Fitting a nanobody to an HPr family phosphocarrier protein

A surface that sets acidic and polar side chains beside exposed hydrophobic ones poses a double chemical problem: a binder has to cover the nonpolar patch while offering hydrogen bonds to any polar group it cuts off from water. Such a site lies on the helices of this target, an HPr family phosphocarrier protein from Lachnospiraceae. All structures and effects on binding described here are computed, not measured.

Target sequence: MKKRPKSRKDAENMISLPLKFDEVESVEEFVNMVKRLDYDVDVKIGQCVFDAKSLMSVLMIAGNPDAVVEAHTNDIEAFKKKFKDYLQ

Starting nanobody: EVQLVESGGGLVQPGGSLRLSCAASGFTVNKAIMSWVRQAPGKGLEWVATIASIQGTIDYVDSVKGRFTISRDNAKKSLYLQMNSLRAEDTAVYYCAKLTLKDILELSRGQGTLVTVSS

Computed backbone of the complex, before any changes:
């Protein structure tokens, strides 16, 4: 598993969105959609931060009800619309 | 009943190669997320490689990238791990596993196959 240090600039305006996966196969689609984004996306459990473009990292947290996603974008509403099936 | 049977382990010198096989039954292999995990003597389980469902998305632990290749043959219901450029640190019992959303450490896995890398 890989942890990613946060950028100081990116961290100032981040919001956490609760993740929801109904089945393990949904994680593959989520990760592949995230990989096509031109910005960074993180998944978090408490203080642990992982790269959402890493299949195994997201798999390890996908069953945790406390898992959240943070998209490093100025257009969070576009992210929410695109990823609504994986959010609470 | 899910059954996973690993084979292909053995004794090999550093720099050598082995191909591990896993015969799977009791589930649809091409719809499952499958992994190889390993346990070195006296250590916990370590994830090594994963191949996802029909899209075939693959991920590896950094220490094996470029040396190991995960693959599967859905017609033969088999999972493989090609291991090249083996190192002493790769010595472990290797397990084939089917992943679920539950705790990763409670994986459905086989009995394992021992790989020993030694001079």
């Amino acid at each position: 598993m890989k942890k990613r240090p946060k950028s100081r600039k990116d961290a100032e305006n981040m919001i956490s969105l609760p993740l929801k996966f109904d089945e393990v196969e949904s994680v593959e689609e989520f990760v592949n959609m995230v990989k096509r984004l031109d910005y960074d996306v993180d998944v978090k459990i408490g203080q642990c931060v992982f790269d959402a473009k890493s299949l195994m990292s997201v798999l390890m947290i996908a069953g945790n009800p406390d898992a959240v996603v943070e998209a490093h974008t100025n257009d969070i509403e576009a992210f929410k619309k695109k990823f609504k099936d994986y959010l609470q | 009943e899910v059954q996973l049977v690993e084979s292909g382990g053995g004794l090999v010198q550093p720099g050598g190669s082995l191909r591990l096989s896993c015969a799977a039954s009791g589930f649809t292999v091409n719809k499952a997320i499958m992994s190889w995990v390993r346990q070195a003597p006296g250590k916990g389980l370590e994830w090594v490689a994963t191949i996802a469902s029909i899209q075939g998305t693959i991920d590896y632990v950094d220490s094996v990238k470029g040396r190991f290749t995960i693959s599967r043959d859905n017609a033969k219901k088999s999972l493989y791990l090609q291991m090249n450029s083996l190192r002493a640190e790769d010595t472990a019992v290797y397990y084939c596993a089917k992943l679920t959303l539950k705790d990763i450490l409670e994986l459905s896995r086989g009995q394992g196959t021992l790989v020993t890398v030694s001079s």

Numbering runs sequentially along each chain and follows no antibody scheme. Each variant makes one replacement in the template, meaning the best design so far. At the start, the binder's CDR2 loop faces target E28, N32 and L55, while CDR1, CDR3 and framework W47 cover a patch that includes target V24, M56, L59 and M60.

Problem: What does G56->I in the binder's CDR2 do?

Solution: G56->I gives a predicted loss. The glycine backbone hydrogen-bonds to target E28, and the variant cannot be placed reliably on the target. A branched side chain may resist the backbone shape this bond requires.

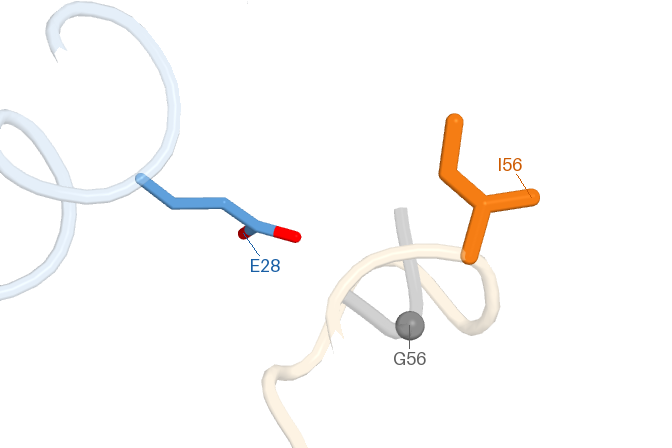
G56->I near target E28, with the variant laid onto the template's pose; close-ups show the old side chain in gray, the new one in orange and target residues in blue. Each close-up shows one of several predicted models, with close polar atoms joined by dashes; the text goes by what most predictions agree on, which may be fewer bonds.

Problem: How does the binder fare when D59->N removes a charge from CDR2?

Solution: D59->N ranks far lower. The aspartate hydrogen-bonds to target S54 and to the backbone of target L55 and M56, at the start of a helix. The variant has no dependable pose. Exposed backbone NH groups at a helix start suit a carboxylate, and a neutral amide is probably a poorer partner.

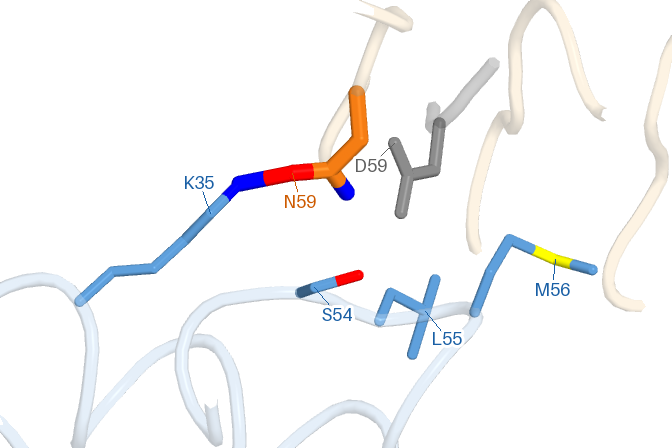
D59->N with target K35, S54, L55 and M56.

Problem: Where does Q55->D, also in CDR2, rank against the template?

Solution: Q55->D ranks lower. Glutamine lies against target E28 and hydrogen-bonds to target N32. The new contacts are uncertain, but aspartate has less reach and would bring a negative charge close to that glutamate.

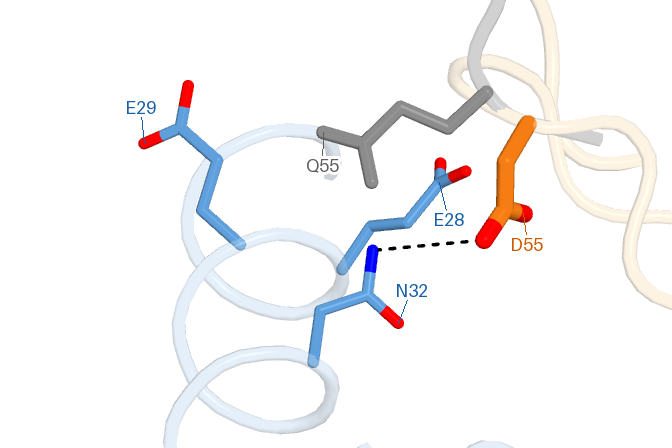
Q55->D with target E28, E29 and N32.

Problem: T57->S keeps a CDR2 hydroxyl and removes a methyl group. What follows?

Solution: The result of T57->S is a predicted loss. Threonine hydrogen-bonds to target E28 through both backbone and side chain, bonds to target N32, and rests against target E28 and L55. Serine yields no trustworthy pose, which suggests that the methyl helps with packing or with aiming the hydroxyl.

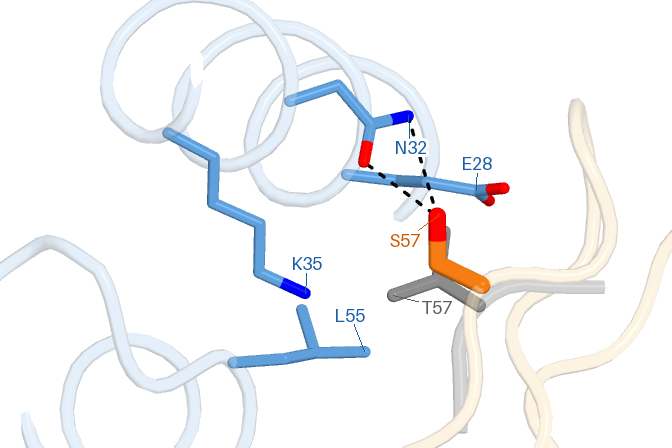
T57->S with target E28, N32, K35 and L55.

Problem: What happens when A52->N puts an amide into CDR2?

Solution: A52->N brings a large predicted loss. The alanine methyl sits against target E28, amid the loop's hydrogen bonds to that residue. With asparagine the binding geometry is unresolved, possibly because the larger group crowds this arrangement.

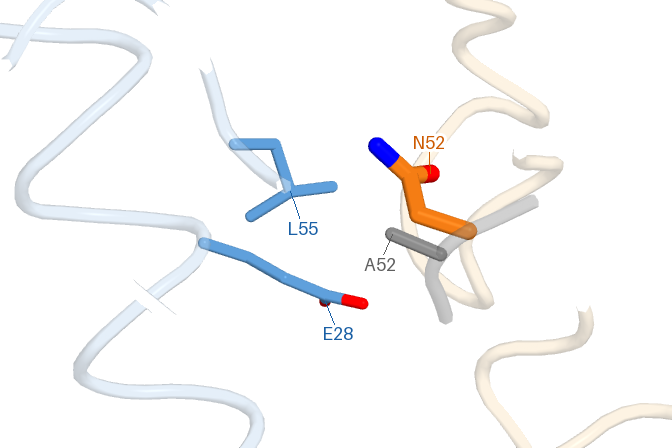
A52->N with target E28 and L55.

Problem: A52->K places a positive binder side chain near target E28. How does it rank?

Solution: A52->K ranks far lower. Alanine's close contact with the glutamate gives way to an uncertain pose, so no salt bridge can be claimed. As with asparagine, lack of room is a plausible cause, whatever the attraction between the charges.

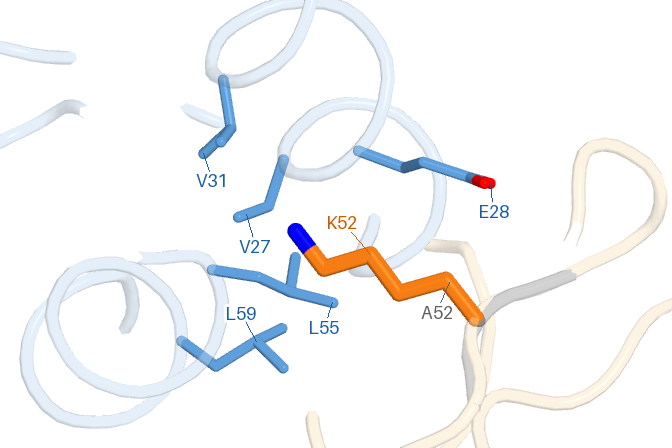
A52->K, laid onto the template's pose, with target V27, E28, V31, L55 and L59.

Problem: What is the effect of a small, neutral side chain in CDR2 through Q55->S?

Solution: Q55->S produces a predicted loss. Glutamine reaches target E28 and N32, whereas the serine variant has no reliable placement. Since serine and aspartate both rank lower, lost reach is a likelier shared cause than charge.

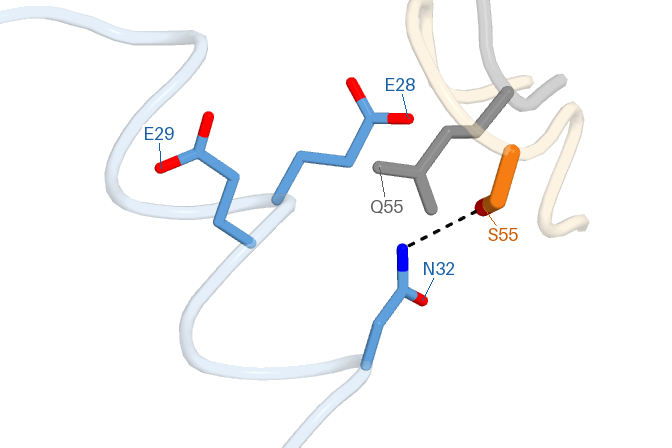
Q55->S with target E28, E29 and N32.

Problem: How does D103->G in the binder's CDR3 compare with the template?

Solution: D103->G ranks higher and is carried forward in the new template. Neither residue keeps a steady contact with the target. Elsewhere, binder I33 now meets target E25 and binder W47 meets target L59 and M60, while binder D59 loses its hydrogen bond to target S54. The effect seems indirect, perhaps a change in loop shape or the removal of a charge near an acidic surface.

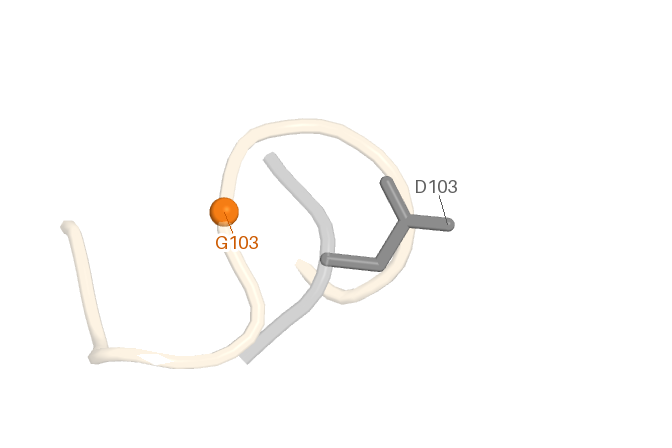
D103->G, with no target residue close enough to be drawn.

Problem: I33->V shortens a CDR1 side chain by one carbon. What is the outcome?

Solution: I33->V gives a predicted gain and joins D103->G in the template. Valine touches the same target residues as isoleucine, namely V24, E25 and L59. The smaller group may fit more easily, but the contacts do not explain the difference.

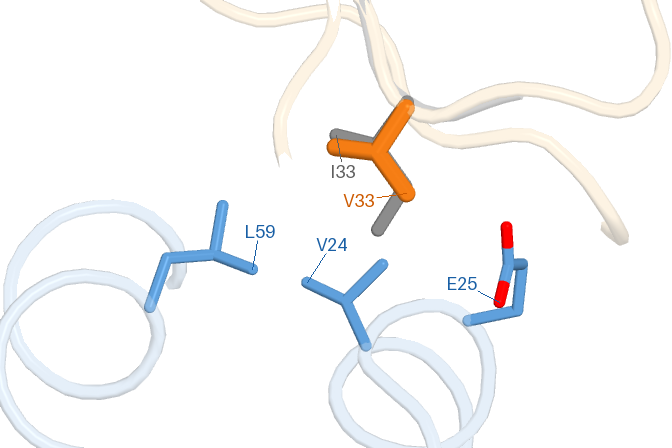
I33->V with target V24, E25 and L59.

Problem: What does removing the CDR2 methyl group with A52->G do?

Solution: A52->G causes a large predicted loss. Glycine only grazes target E28, where alanine sits snugly. Binder S53 gains hydrogen bonds to that glutamate and binder T57 gains packing with target N32, but binder V33 parts from target E25 and L59, and binder W47 also leaves L59. Taken with the asparagine and lysine variants, this suggests a space sized for a methyl.

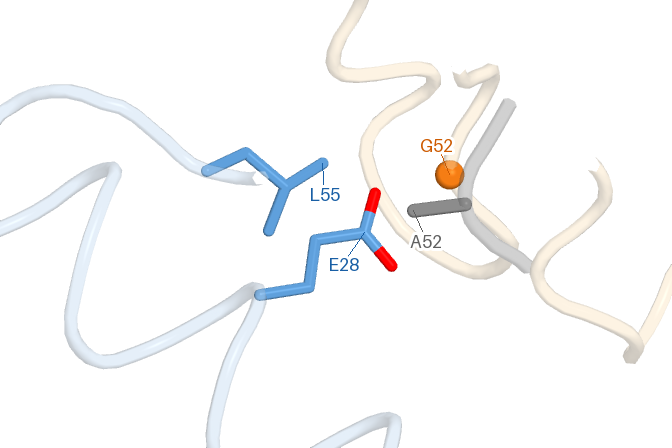
A52->G with target E28 and L55.

Problem: How does Q55->S fare now that the template carries V33 and G103?

Solution: Here Q55->S ranks far lower. In this template the glutamine also makes a backbone hydrogen bond to target E28, alongside its packing there and its bond to target N32. No credible pose emerges with serine, which is probably too short to span both partners.

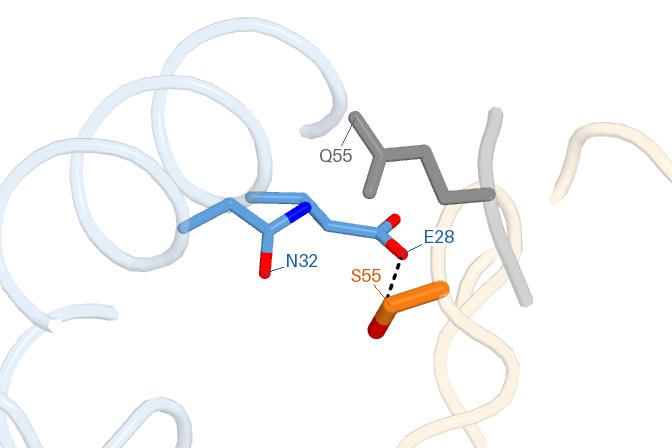
Q55->S with target E28 and N32.

Problem: K31->N removes a positive charge from CDR1. Where does it rank?

Solution: K31->N ranks about level, and the template keeps lysine. Either side chain merely brushes target E25, as expected of a peripheral position. Binder W47 loses contact with target L59 and M60, with no clear effect on the ranking.

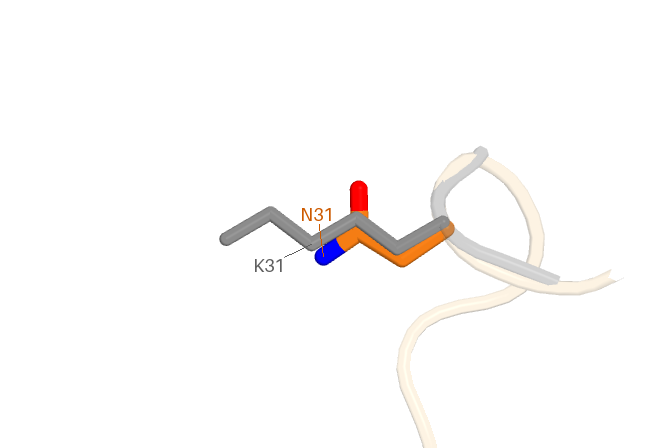
K31->N, with no target residue near enough to be drawn.

Problem: What results from the polar replacement G56->N in CDR2?

Solution: A large predicted loss follows G56->N. The template's backbone bond to target E28 cannot be traced in the variant, whose placement is uncertain. With both isoleucine and asparagine ranking lower, the turn seems to need glycine's small size or its backbone freedom.

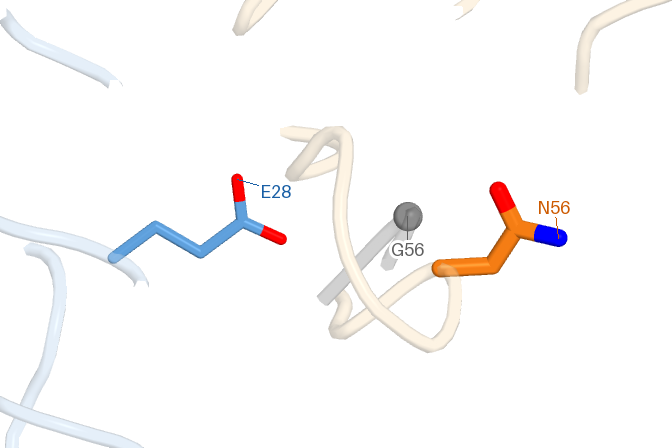
G56->N with target E28.

Problem: How does the binder respond to a proline in CDR3, I104->P?

Solution: I104->P ranks higher and becomes part of the template. Although isoleucine touches target M60 in the starting design, it has no steady contact by this stage, and proline only skims target G63. Binder I54 gains contact with target E25. Proline may stiffen the loop in a useful shape, but its own contact explains little.

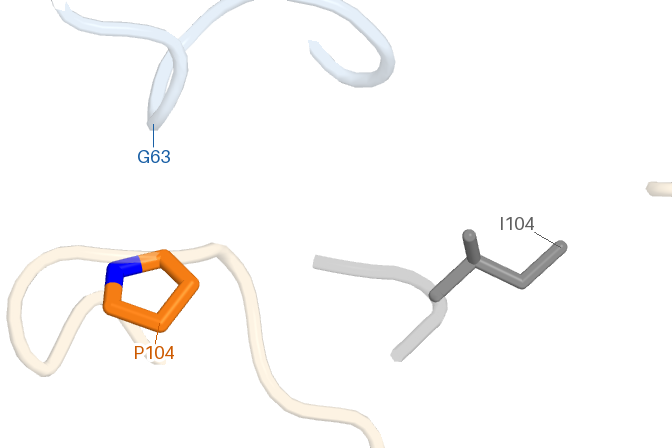
I104->P near target G63, with the old binder laid onto the new pose.

Problem: T50->W offers the hydrophobic patch an aromatic ring from CDR2. What happens?

Solution: T50->W ranks far lower. Threonine lies against target L59, and the tryptophan variant finds no well-defined pose. The ring is probably too bulky for a place where the two proteins already meet.

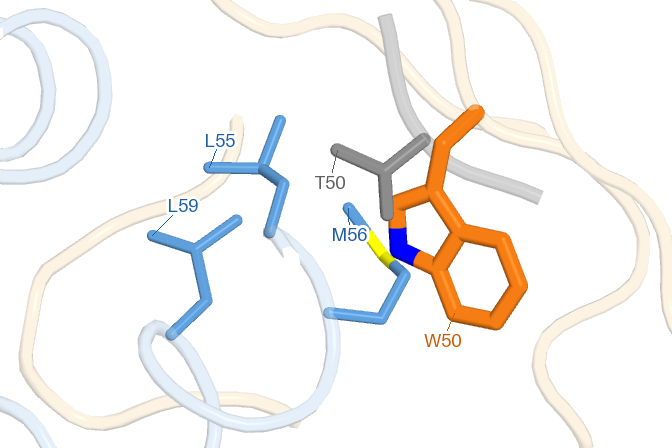
T50->W with target L55, M56 and L59.

Problem: What does the CDR3 replacement L101->P do?

Solution: L101->P leads to a large predicted loss. Leucine nestles among target F21, E23, V24 and A62, while proline keeps only a faint contact with V24. Unlike position 104, this binder position has extensive packing to give up, which likely accounts for the different outcome.

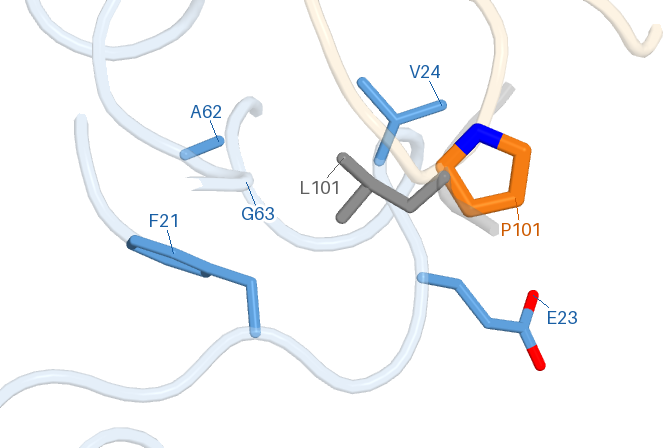
L101->P with target F21, E23, V24, A62 and G63.

Problem: T57->N exchanges a CDR2 hydroxyl for an amide. How does it compare?

Solution: T57->N ranks far lower. Asparagine still bonds to target N32 and touches target L55, and it adds a hydrogen bond to target K35, but threonine's contacts with target E28 disappear. Binder V33 and S53 pick up contacts with that glutamate, and binder L105 reaches target L59. Meanwhile, binder V33 leaves target E25 and L59, and binder W47 leaves target M60. The new contacts apparently cannot make up for the original fit.

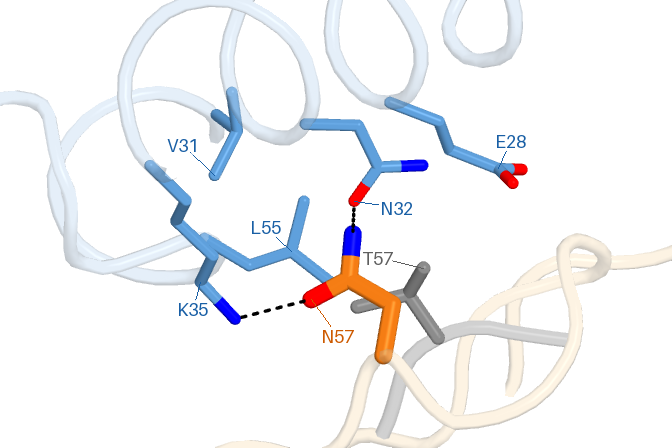
T57->N with target E28, V31, N32, K35 and L55.

Problem: What does Q55->S do in the template that includes P104?

Solution: Q55->S shows a large predicted loss. Glutamine still engages target E28 and N32, and the serine variant again lacks a dependable pose. The altered CDR3 does not appear to relieve the need for the longer side chain in CDR2.

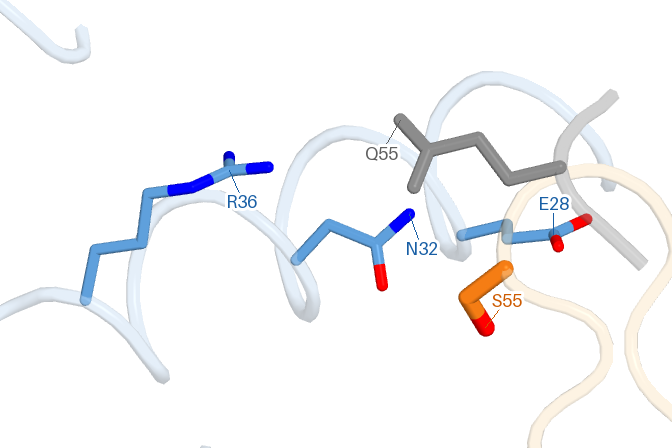
Q55->S with target E28, N32 and R36.

Problem: Where does T50->N, a modest change of size in CDR2, rank?

Solution: T50->N ranks far lower. Threonine's contact with target L59 gives way to an unresolved binding geometry. Asparagine is more polar and lacks the methyl group, so this result and the tryptophan one together suggest a need for a compact, partly nonpolar side chain.

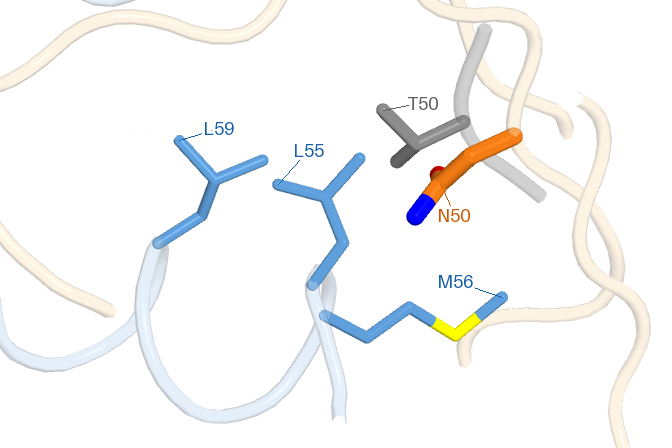
T50->N with target L55, M56 and L59.

The best design of the series carries I33->V, D103->G and I104->P. It ranks far higher than the start, and its interface is predicted with confidence.

Final nanobody: EVQLVESGGGLVQPGGSLRLSCAASGFTVNKAVMSWVRQAPGKGLEWVATIASIQGTIDYVDSVKGRFTISRDNAKKSLYLQMNSLRAEDTAVYYCAKLTLKGPLELSRGQGTLVTVSS

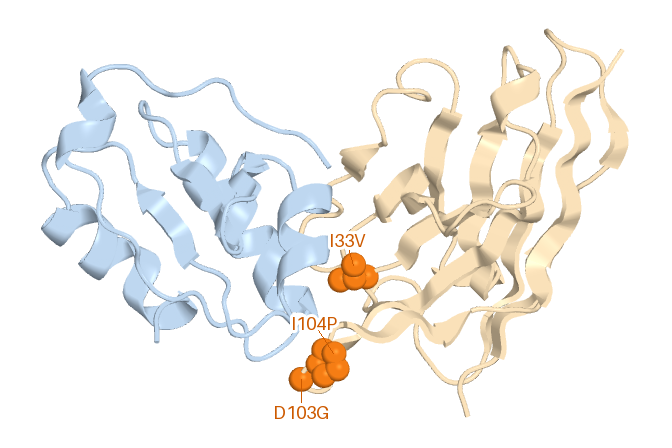
The whole final complex, with the target in pale blue, the binder in pale orange and the side chains that differ from the start as orange spheres.

On the polar side of this site, the predictions favor a CDR2 loop that surrounds target E28 with backbone hydrogen bonds from binder I54, Q55, G56 and T57. They prefer alanine's methyl at 52, a long amide at 55 to reach target N32, glycine at 56, and threonine's combined hydroxyl and methyl at 57. At binder position 59 they favor a carboxylate facing target S54 and the backbone of target L55 and M56.

On the hydrophobic side, they favor compact V33 and T50 in the binder against target L59, and leucine at binder position 101 against target F21, V24 and A62. Binder W47 and L99 also cover this patch in the model, though no variant tests them. Glycine at 103 and proline at 104 are preferred in CDR3, where they make little or no direct contact. The replacements to avoid, by these predictions, are those that shorten Q55, neutralize D59, resize A52, add a side chain at G56, or give up the close fit of T50, T57 or L101 in the binder.